Side-chain recognition between a minibinder and a UPF0235 protein

The target was the UPF0235 protein HA264_09545 from Methanoregulaceae.

Target sequence: MEELCDALTASRDGTVISLEVSAGSKTERFPAGYNPWRKSIGCLVRAPAVEGKANAAVIRLLASFFSLPQEKVQILSGATSSQKRILLAGMHPDQVQKILESAPSRGR

Starting binder sequence: SEEEEEEEEIRLQVEELLADMEQFIRDLRKLRRLPRKTEPYIIEEFRMKRKEFAEIYRKASPEQRRRLLRAFMELRRVFERAARAQ

Modelled complex:
């Protein structure tokens, strides 16, 4: 609960969230657990980790979860890595944390 | 061509795995020993990297295999040093 805020960083443009993405999964799920070593929130996508397919799925899934237009969900770093930093444009960290804490399946 | 697309996919997988292993090595080098609270996550990450290494190594070219093996052997060495430091 309290550790989830360690995955969030305030930004001038919104909130940056640290993700650990599992591509090629049987299901899609966000949030899908918390990794305290990486301080990142799990994200499962069916799309394979090739040529931006997983990235597109991550953007779609997060946009749906946070009720944002997809253009407000931007990958800042880790485009070819399972560890990604994602901008949630226009969202304050308190808003992001509240939404995450209210999620029925946070995977803890 | 289909062969060129498959080779590019393997190349991207190789480069991503190399980058992941190199970052993991850097992070492990900061540790005198595996911290108690995060040790299970670090061990699991190593096990997953070993599995990914084996799978991608099978598909890799000889030059890519040399790079992958070099990185994985260093990762294993650094991991084992941190895991045995008590």
């Amino acid at each position: 609960m309290e550790e989830l805020c360690d995955a969030l960083t305030a930004s001038r443009d919104g909130t940056v969230i640290s993700l650990e993405v599992s591509a090629g999964s049987k299901t899609e799920r966000f949030p899908a657990g918390y990794n305290p070593w990486r301080k990142s929130i799990g994200c499962l996508v069916r799309a394979p980790a090739v040529e931006g397919k997983a990235n597109a799925a991550v953007i779609r899934l997060l946009a749906s979860f946070f009720s944002l237009p997809q253009e407000k969900v931007q990958i800042l770093s880790g485009a070819t890595s399972s560890q990604k930093r994602i901008l949630l444009a226009g969202m304050h960290p308190d808003q992001v944390q509240k939404i995450l804490e209210s999620a029925p399946s946070r995977g803890r | 061509s289909e062969e060129e697309e498959e080779e590019e996919e393997i190349r991207l997988q190789v480069e991503e795995l190399l980058a992941d292993m190199e970052q993991f090595i850097r992070d492990l080098r900061k540790l005198r020993r595996l911290p108690r609270k995060t040790e299970p996550y670090i061990i699991e990450e190593f096990r997953m990297k070993r599995k990914e290494f084996a799978e991608i190594y099978r598909k890799a070219s000889p030059e890519q295999r040399r790079r992958l093996l070099r990185a994985f052997m260093e990762l294993r060495r650094v991991f084992e040093r941190a895991a045995r430091a008590q």

All structures and effects described here were predicted by computation, not measured.

The first mutant was Leu31→Val + Tyr41→Leu. In the binder's loop, Leu31 had rested against target Trp37, while Tyr41, in helix 2, had covered target Asn35 and Pro36. The mutant was predicted to underperform the starting design, which remained the template. No reliable binding mode emerged, perhaps because the smaller side chains covered this target loop poorly.

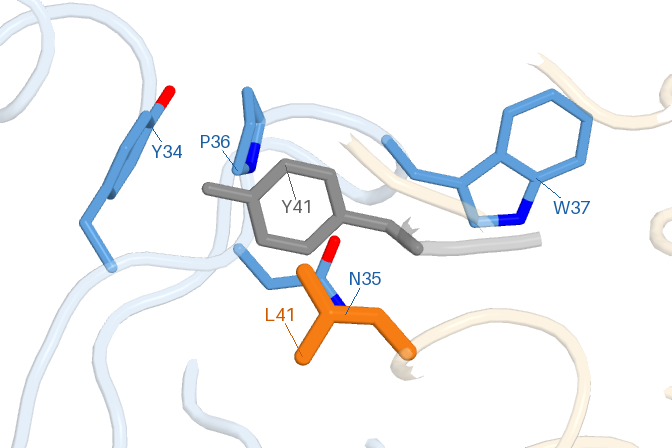
Tyr41→Leu beside target Asn35 and Pro36, with the old side chain gray, the new one orange and target residues blue. Each close-up shows one of several predicted models, with close polar atoms joined by dashes; only those that persist from model to model count as bonds in the text.

Phe24→Trp + Tyr41→His changed the same tyrosine and a helix 1 residue that had grazed target Trp37 and Arg38. Of the two designs, the template was by far the better predicted binder. The mutant could not be placed reliably, leaving the cause unresolved.

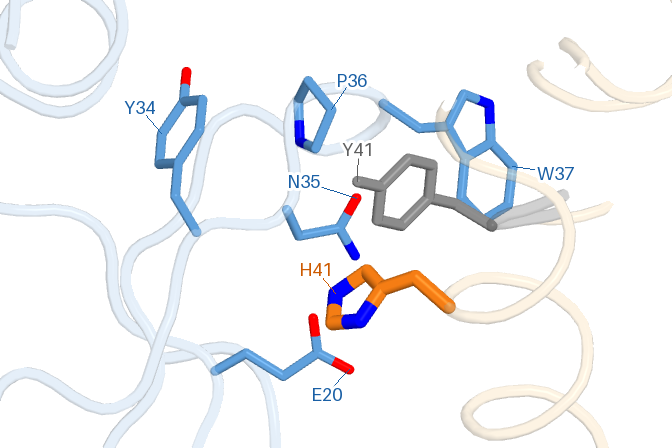
Tyr41→His beside target Asn35, Pro36 and Trp37.

Gln13→Ala + Glu16→Asn altered helix 1, where Gln13 had no steady partner and Glu16 lay against target Thr80 and Ser81. With these mutations the modelled complex stayed about as strong, and neither was kept. Asn16 still touched Thr80 and hydrogen-bonded to the backbone of target Ala49, possibly offsetting the lost Ser81 contact.

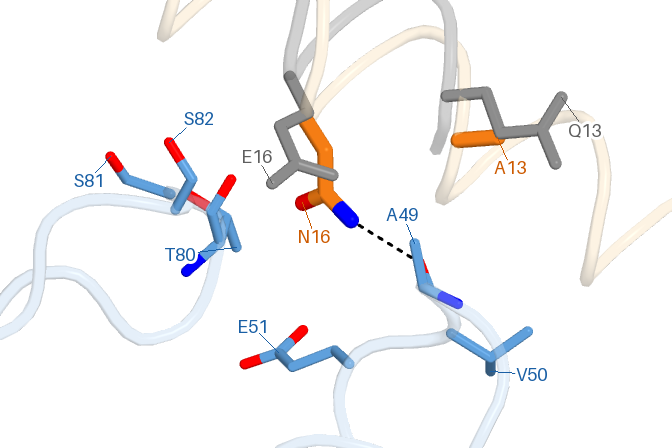
Gln13→Ala + Glu16→Asn near target Ala49, Thr80 and Ser81.

Tyr41→Phe + Ile42→Phe changed helix 2 neighbors that together covered target Asn35, Pro36 and Trp37. The prediction suggested far weaker binding than the template's. No dependable arrangement was found; a ring at position 42 may have crowded Trp37.

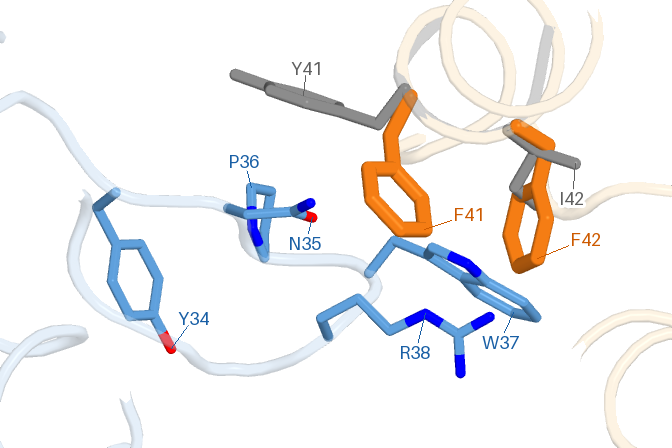
Tyr41→Phe + Ile42→Phe overlaid on the template's pose, near target Pro36 and Trp37.

In Glu16→Asp + Gln23→Glu + Glu52→Tyr, Glu16 had touched target Thr80 and Ser81, Gln23 had brushed target Arg38, and Glu52 had lacked a steady partner. The mutant was predicted to bind better and became the template. The binder shifted: Asp16 hydrogen-bonded to the backbone and side chain of Thr80, and Tyr52, on helix 2, lay against target Ala49, Thr80 and Ser81. Binder Met48 reached target Ala23, while binder Glu45 lost its hydrogen bond to target Trp37. The gains around Thr80 plausibly outweighed that loss.

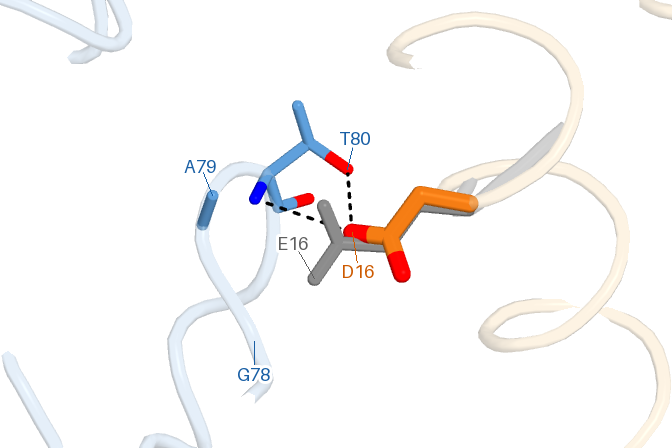
Glu16→Asp near target Gly78, Ala79 and Thr80, with the old binder overlaid on the new pose.

Asp27→Ile + Glu44→Leu + Glu55→Lys replaced three acids. Asp27, on helix 1, had touched target Trp37 and formed a salt bridge with target Arg38; Glu44 had skimmed target Ser22, and Glu55 target Ala49 and Val50. Predicted affinity decreased sharply, with no trustworthy binding mode. Isoleucine cannot pair with arginine, which probably contributed.

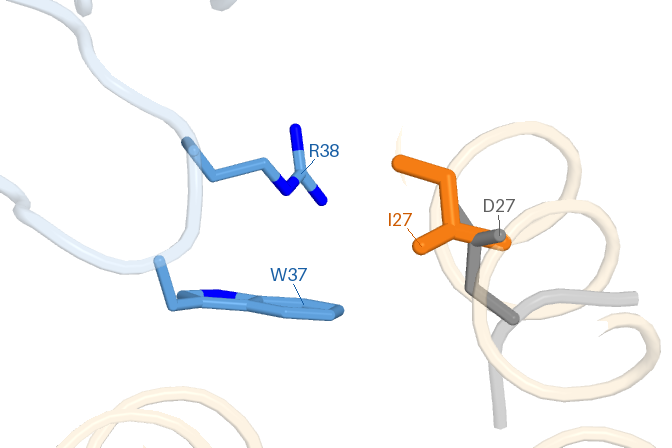
Asp27→Ile beside target Trp37 and Arg38.

Phe24→Met + Glu45→Asp changed a ring lying on target Trp37 and a helix 2 acid paired with target Arg38. The mutant fell far short of the template in the prediction. Its placement was too uncertain for contacts to explain why.

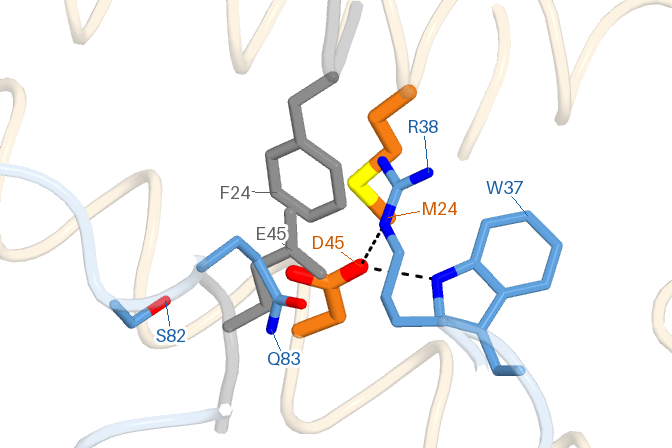
Phe24→Met + Glu45→Asp beside target Trp37 and Arg38.

Glu45→Asp + Met48→Lys shortened the same acid and replaced a methionine resting on target Ala23 and Ser82. Between mutant and template, the computation strongly favored the template. Without a credible mutant complex, the two effects could not be separated.

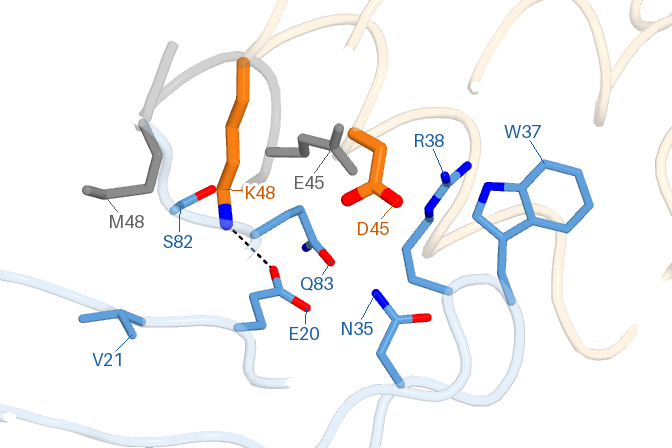
Glu45→Asp + Met48→Lys near target Glu20, Arg38 and Ser82.

In Glu9→Ile + Tyr41→Phe + Lys49→Glu, Glu9 had made no lasting contact, Tyr41 had covered target Asn35 and Pro36, and Lys49 had grazed target Ser81 and Ser82. Owing to these mutations, the modelled complex weakened greatly. It had no well-defined geometry to reveal a cause.

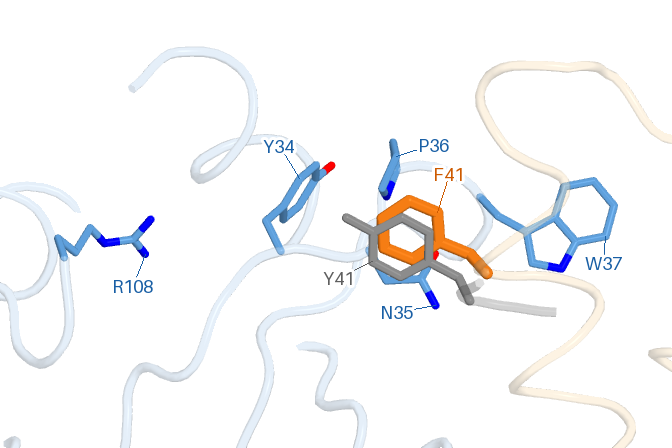
Tyr41→Phe beside target Asn35, Pro36 and Trp37.

Asp16→Tyr + Asp27→Thr + Tyr41→Phe changed the binder's partners for target Thr80, Arg38 and Pro36, respectively. The prediction suggested binding about as tight as before, and the template was retained. In a shifted pose, Tyr16 spread across target Ala49 to Glu51, Thr80 and Ser81, hydrogen-bonding to target Lys84 and the Ser81 backbone. Thr27 hydrogen-bonded to Arg38, and Phe41 preserved the tyrosine's packing. Binder Glu9 paired with target Lys53, but binder Met48 and Tyr52 lost contacts, so gains and losses may have cancelled.

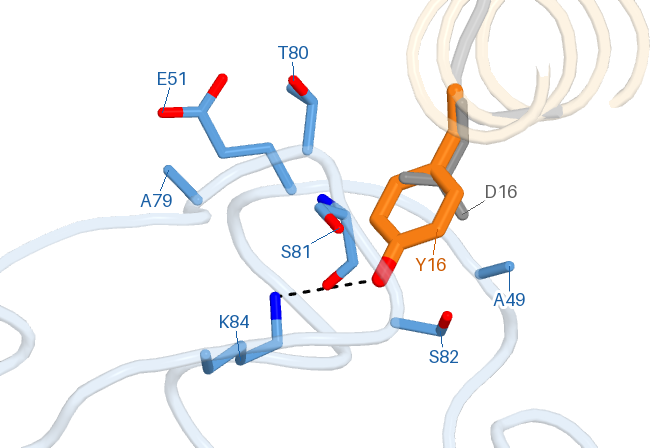
Asp16→Tyr near target Thr80, Ser81 and Lys84, with the old binder overlaid on the new pose.

Ala19→Glu + Glu45→Asp changed a helix 1 alanine with no steady contact and the helix 2 partner of target Arg38. The mutant was predicted to bind far worse. Its position on the target was uncertain, as was the reason.

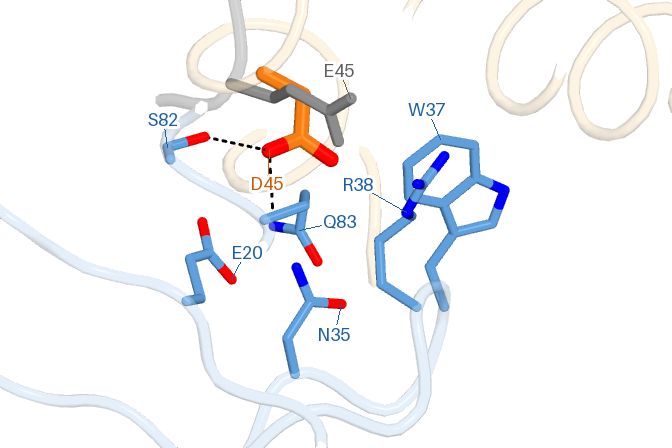
Glu45→Asp near target Trp37, Arg38 and Gln83.

Lys49→Tyr + Glu55→Leu + Ile56→Val altered helix 2 residues that had lightly touched target Ala49, Val50 and Thr80 to Ser82. Computed affinity decreased. None of the new side chains engaged steadily, and the binder shifted. It gained contacts at target Pro36 and Trp37 but lost others, including the hydrogen bond from binder Asp20 to target Ser81, apparently a poor exchange.

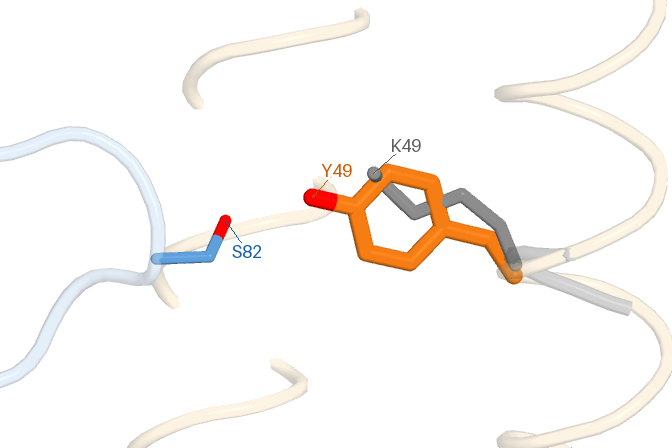
Lys49→Tyr near target Ser82, with the old binder overlaid on the new pose.

Asp20→Glu + Glu45→Asp lengthened the acid bonded to target Ser81 and shortened one paired with target Arg38. The mutant was predicted to outperform the template and replaced it. Binder Glu20 kept its hydrogen bond and reached target Gln83, while Asp45 held Arg38 and hydrogen-bonded to target Trp37. As the pose shifted, binder Glu23 also paired with Arg38, although binder Met48 and Tyr52 lost packing. Since Asp45 had appeared in three much poorer mutants, its value probably depended on the longer acid at position 20.

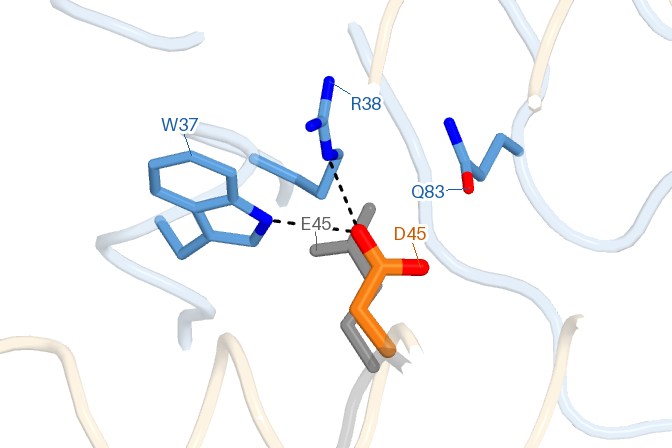
Glu45→Asp near target Trp37, Arg38 and Gln83, with the old binder overlaid on the new pose.

In Glu20→Tyr + Asp27→Leu + Ile42→Trp, the two acids had bonded to target Ser81 and Arg38, and Ile42 had touched target Trp37. Of the two designs, the template was expected to bind far better. The mutant found no convincing placement, plausibly because it both removed polar anchors and added bulk.

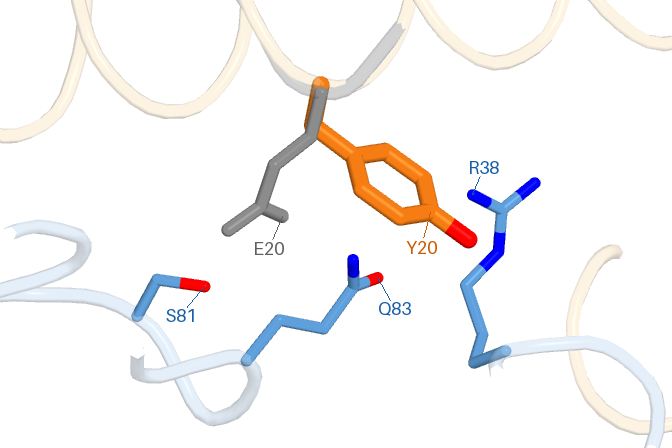
Glu20→Tyr overlaid on the template's pose, near target Arg38, Ser81 and Gln83.

In Glu9→Leu + Leu34→Phe + Met48→Lys, Glu9 had brushed target Thr80, while the loop residue Leu34 and, by now, Met48 had no steady partners. With these mutations the predicted complex strengthened, and all three were carried forward. Leu9 still only brushed Thr80 and Phe34 stayed unengaged, but Lys48 formed a salt bridge with target Glu20. That pairing was the likeliest benefit, though the same lysine had been part of a much poorer mutant on an earlier template.

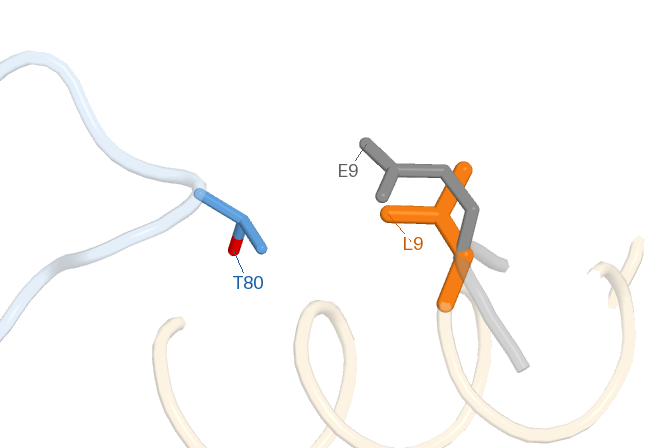
Glu9→Leu near target Thr80.

Gln13→Met + Phe24→Met changed helix 1 residues lying against target Thr80 and Trp37, respectively. The mutant was predicted to bind better and became the template. Both methionines kept the same partners, so the contacts did not explain the gain. Met24 had earlier accompanied a large loss, again suggesting dependence on context.

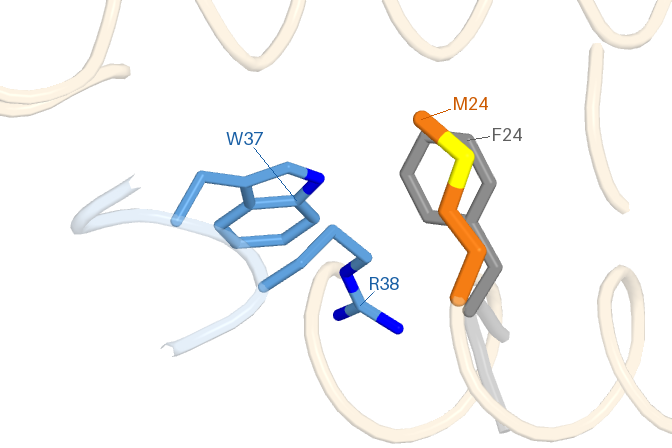
Phe24→Met beside target Trp37 and Arg38.

In Leu9→Lys + Asp27→Trp + Tyr41→Phe, Leu9 had come to rest on target Glu51, Asp27 had engaged target Trp37 and Arg38, and Tyr41 had covered target Asn35 to Trp37. Predicted affinity decreased steeply. Lys9 made no steady contact, Trp27 touched Trp37 without pairing with Arg38, and Phe41 no longer reached Trp37. Binder Glu23 also lost a salt bridge with target Arg85. The missing charge pairs probably mattered.

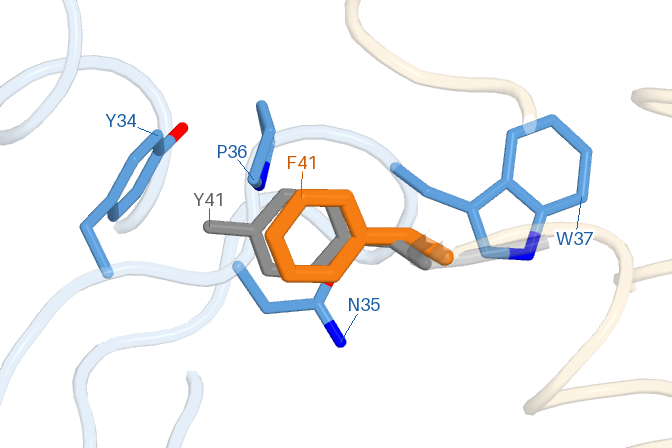
Tyr41→Phe beside target Asn35, Pro36 and Trp37.

The best design, predicted to bind far better than the start, carried Glu9→Leu + Gln13→Met + Glu16→Asp + Asp20→Glu + Gln23→Glu + Phe24→Met + Leu34→Phe + Glu45→Asp + Met48→Lys + Glu52→Tyr.

Final binder sequence: SEEEEEEELIRLMVEDLLAEMEEMIRDLRKLRRFPRKTEPYIIEDFRKKRKYFAEIYRKASPEQRRRLLRAFMELRRVFERAARAQ

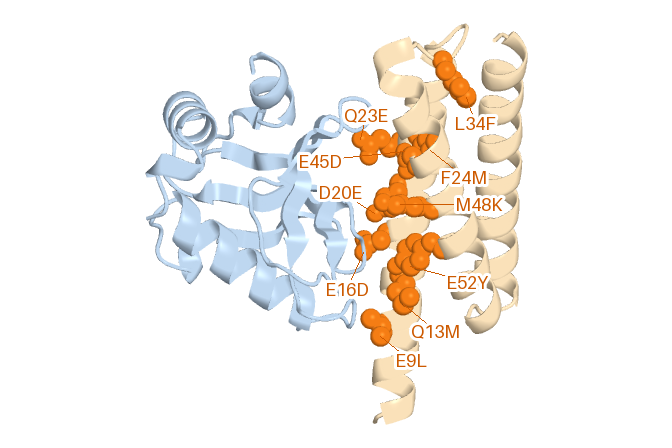
The final complex, with the target pale blue, the binder pale orange and side chains that differ from the start as orange spheres.

The predictions favored a binder that surrounded target Pro36 and Trp37 with largely nonpolar surface, supplied by Met24, Leu28, Leu31, Thr38, Tyr41 and Ile42, and met target Arg38 with acids at positions 23, 27 and 45. They also favored hydrogen bonds from binder Asp16 and Glu20 to target Thr80 and Ser81, with the longer acid at 20 accompanying the shorter at 45. Binder Leu9 and Met13 added packing on target Glu51 and Thr80, while binder Lys37 and Lys48 complemented target Glu3 and Glu20. The predictions disfavored combinations that put a hydrophobic residue at 27, an aromatic ring at 42, or leucine or histidine at 41, although none of these mutations was tested alone.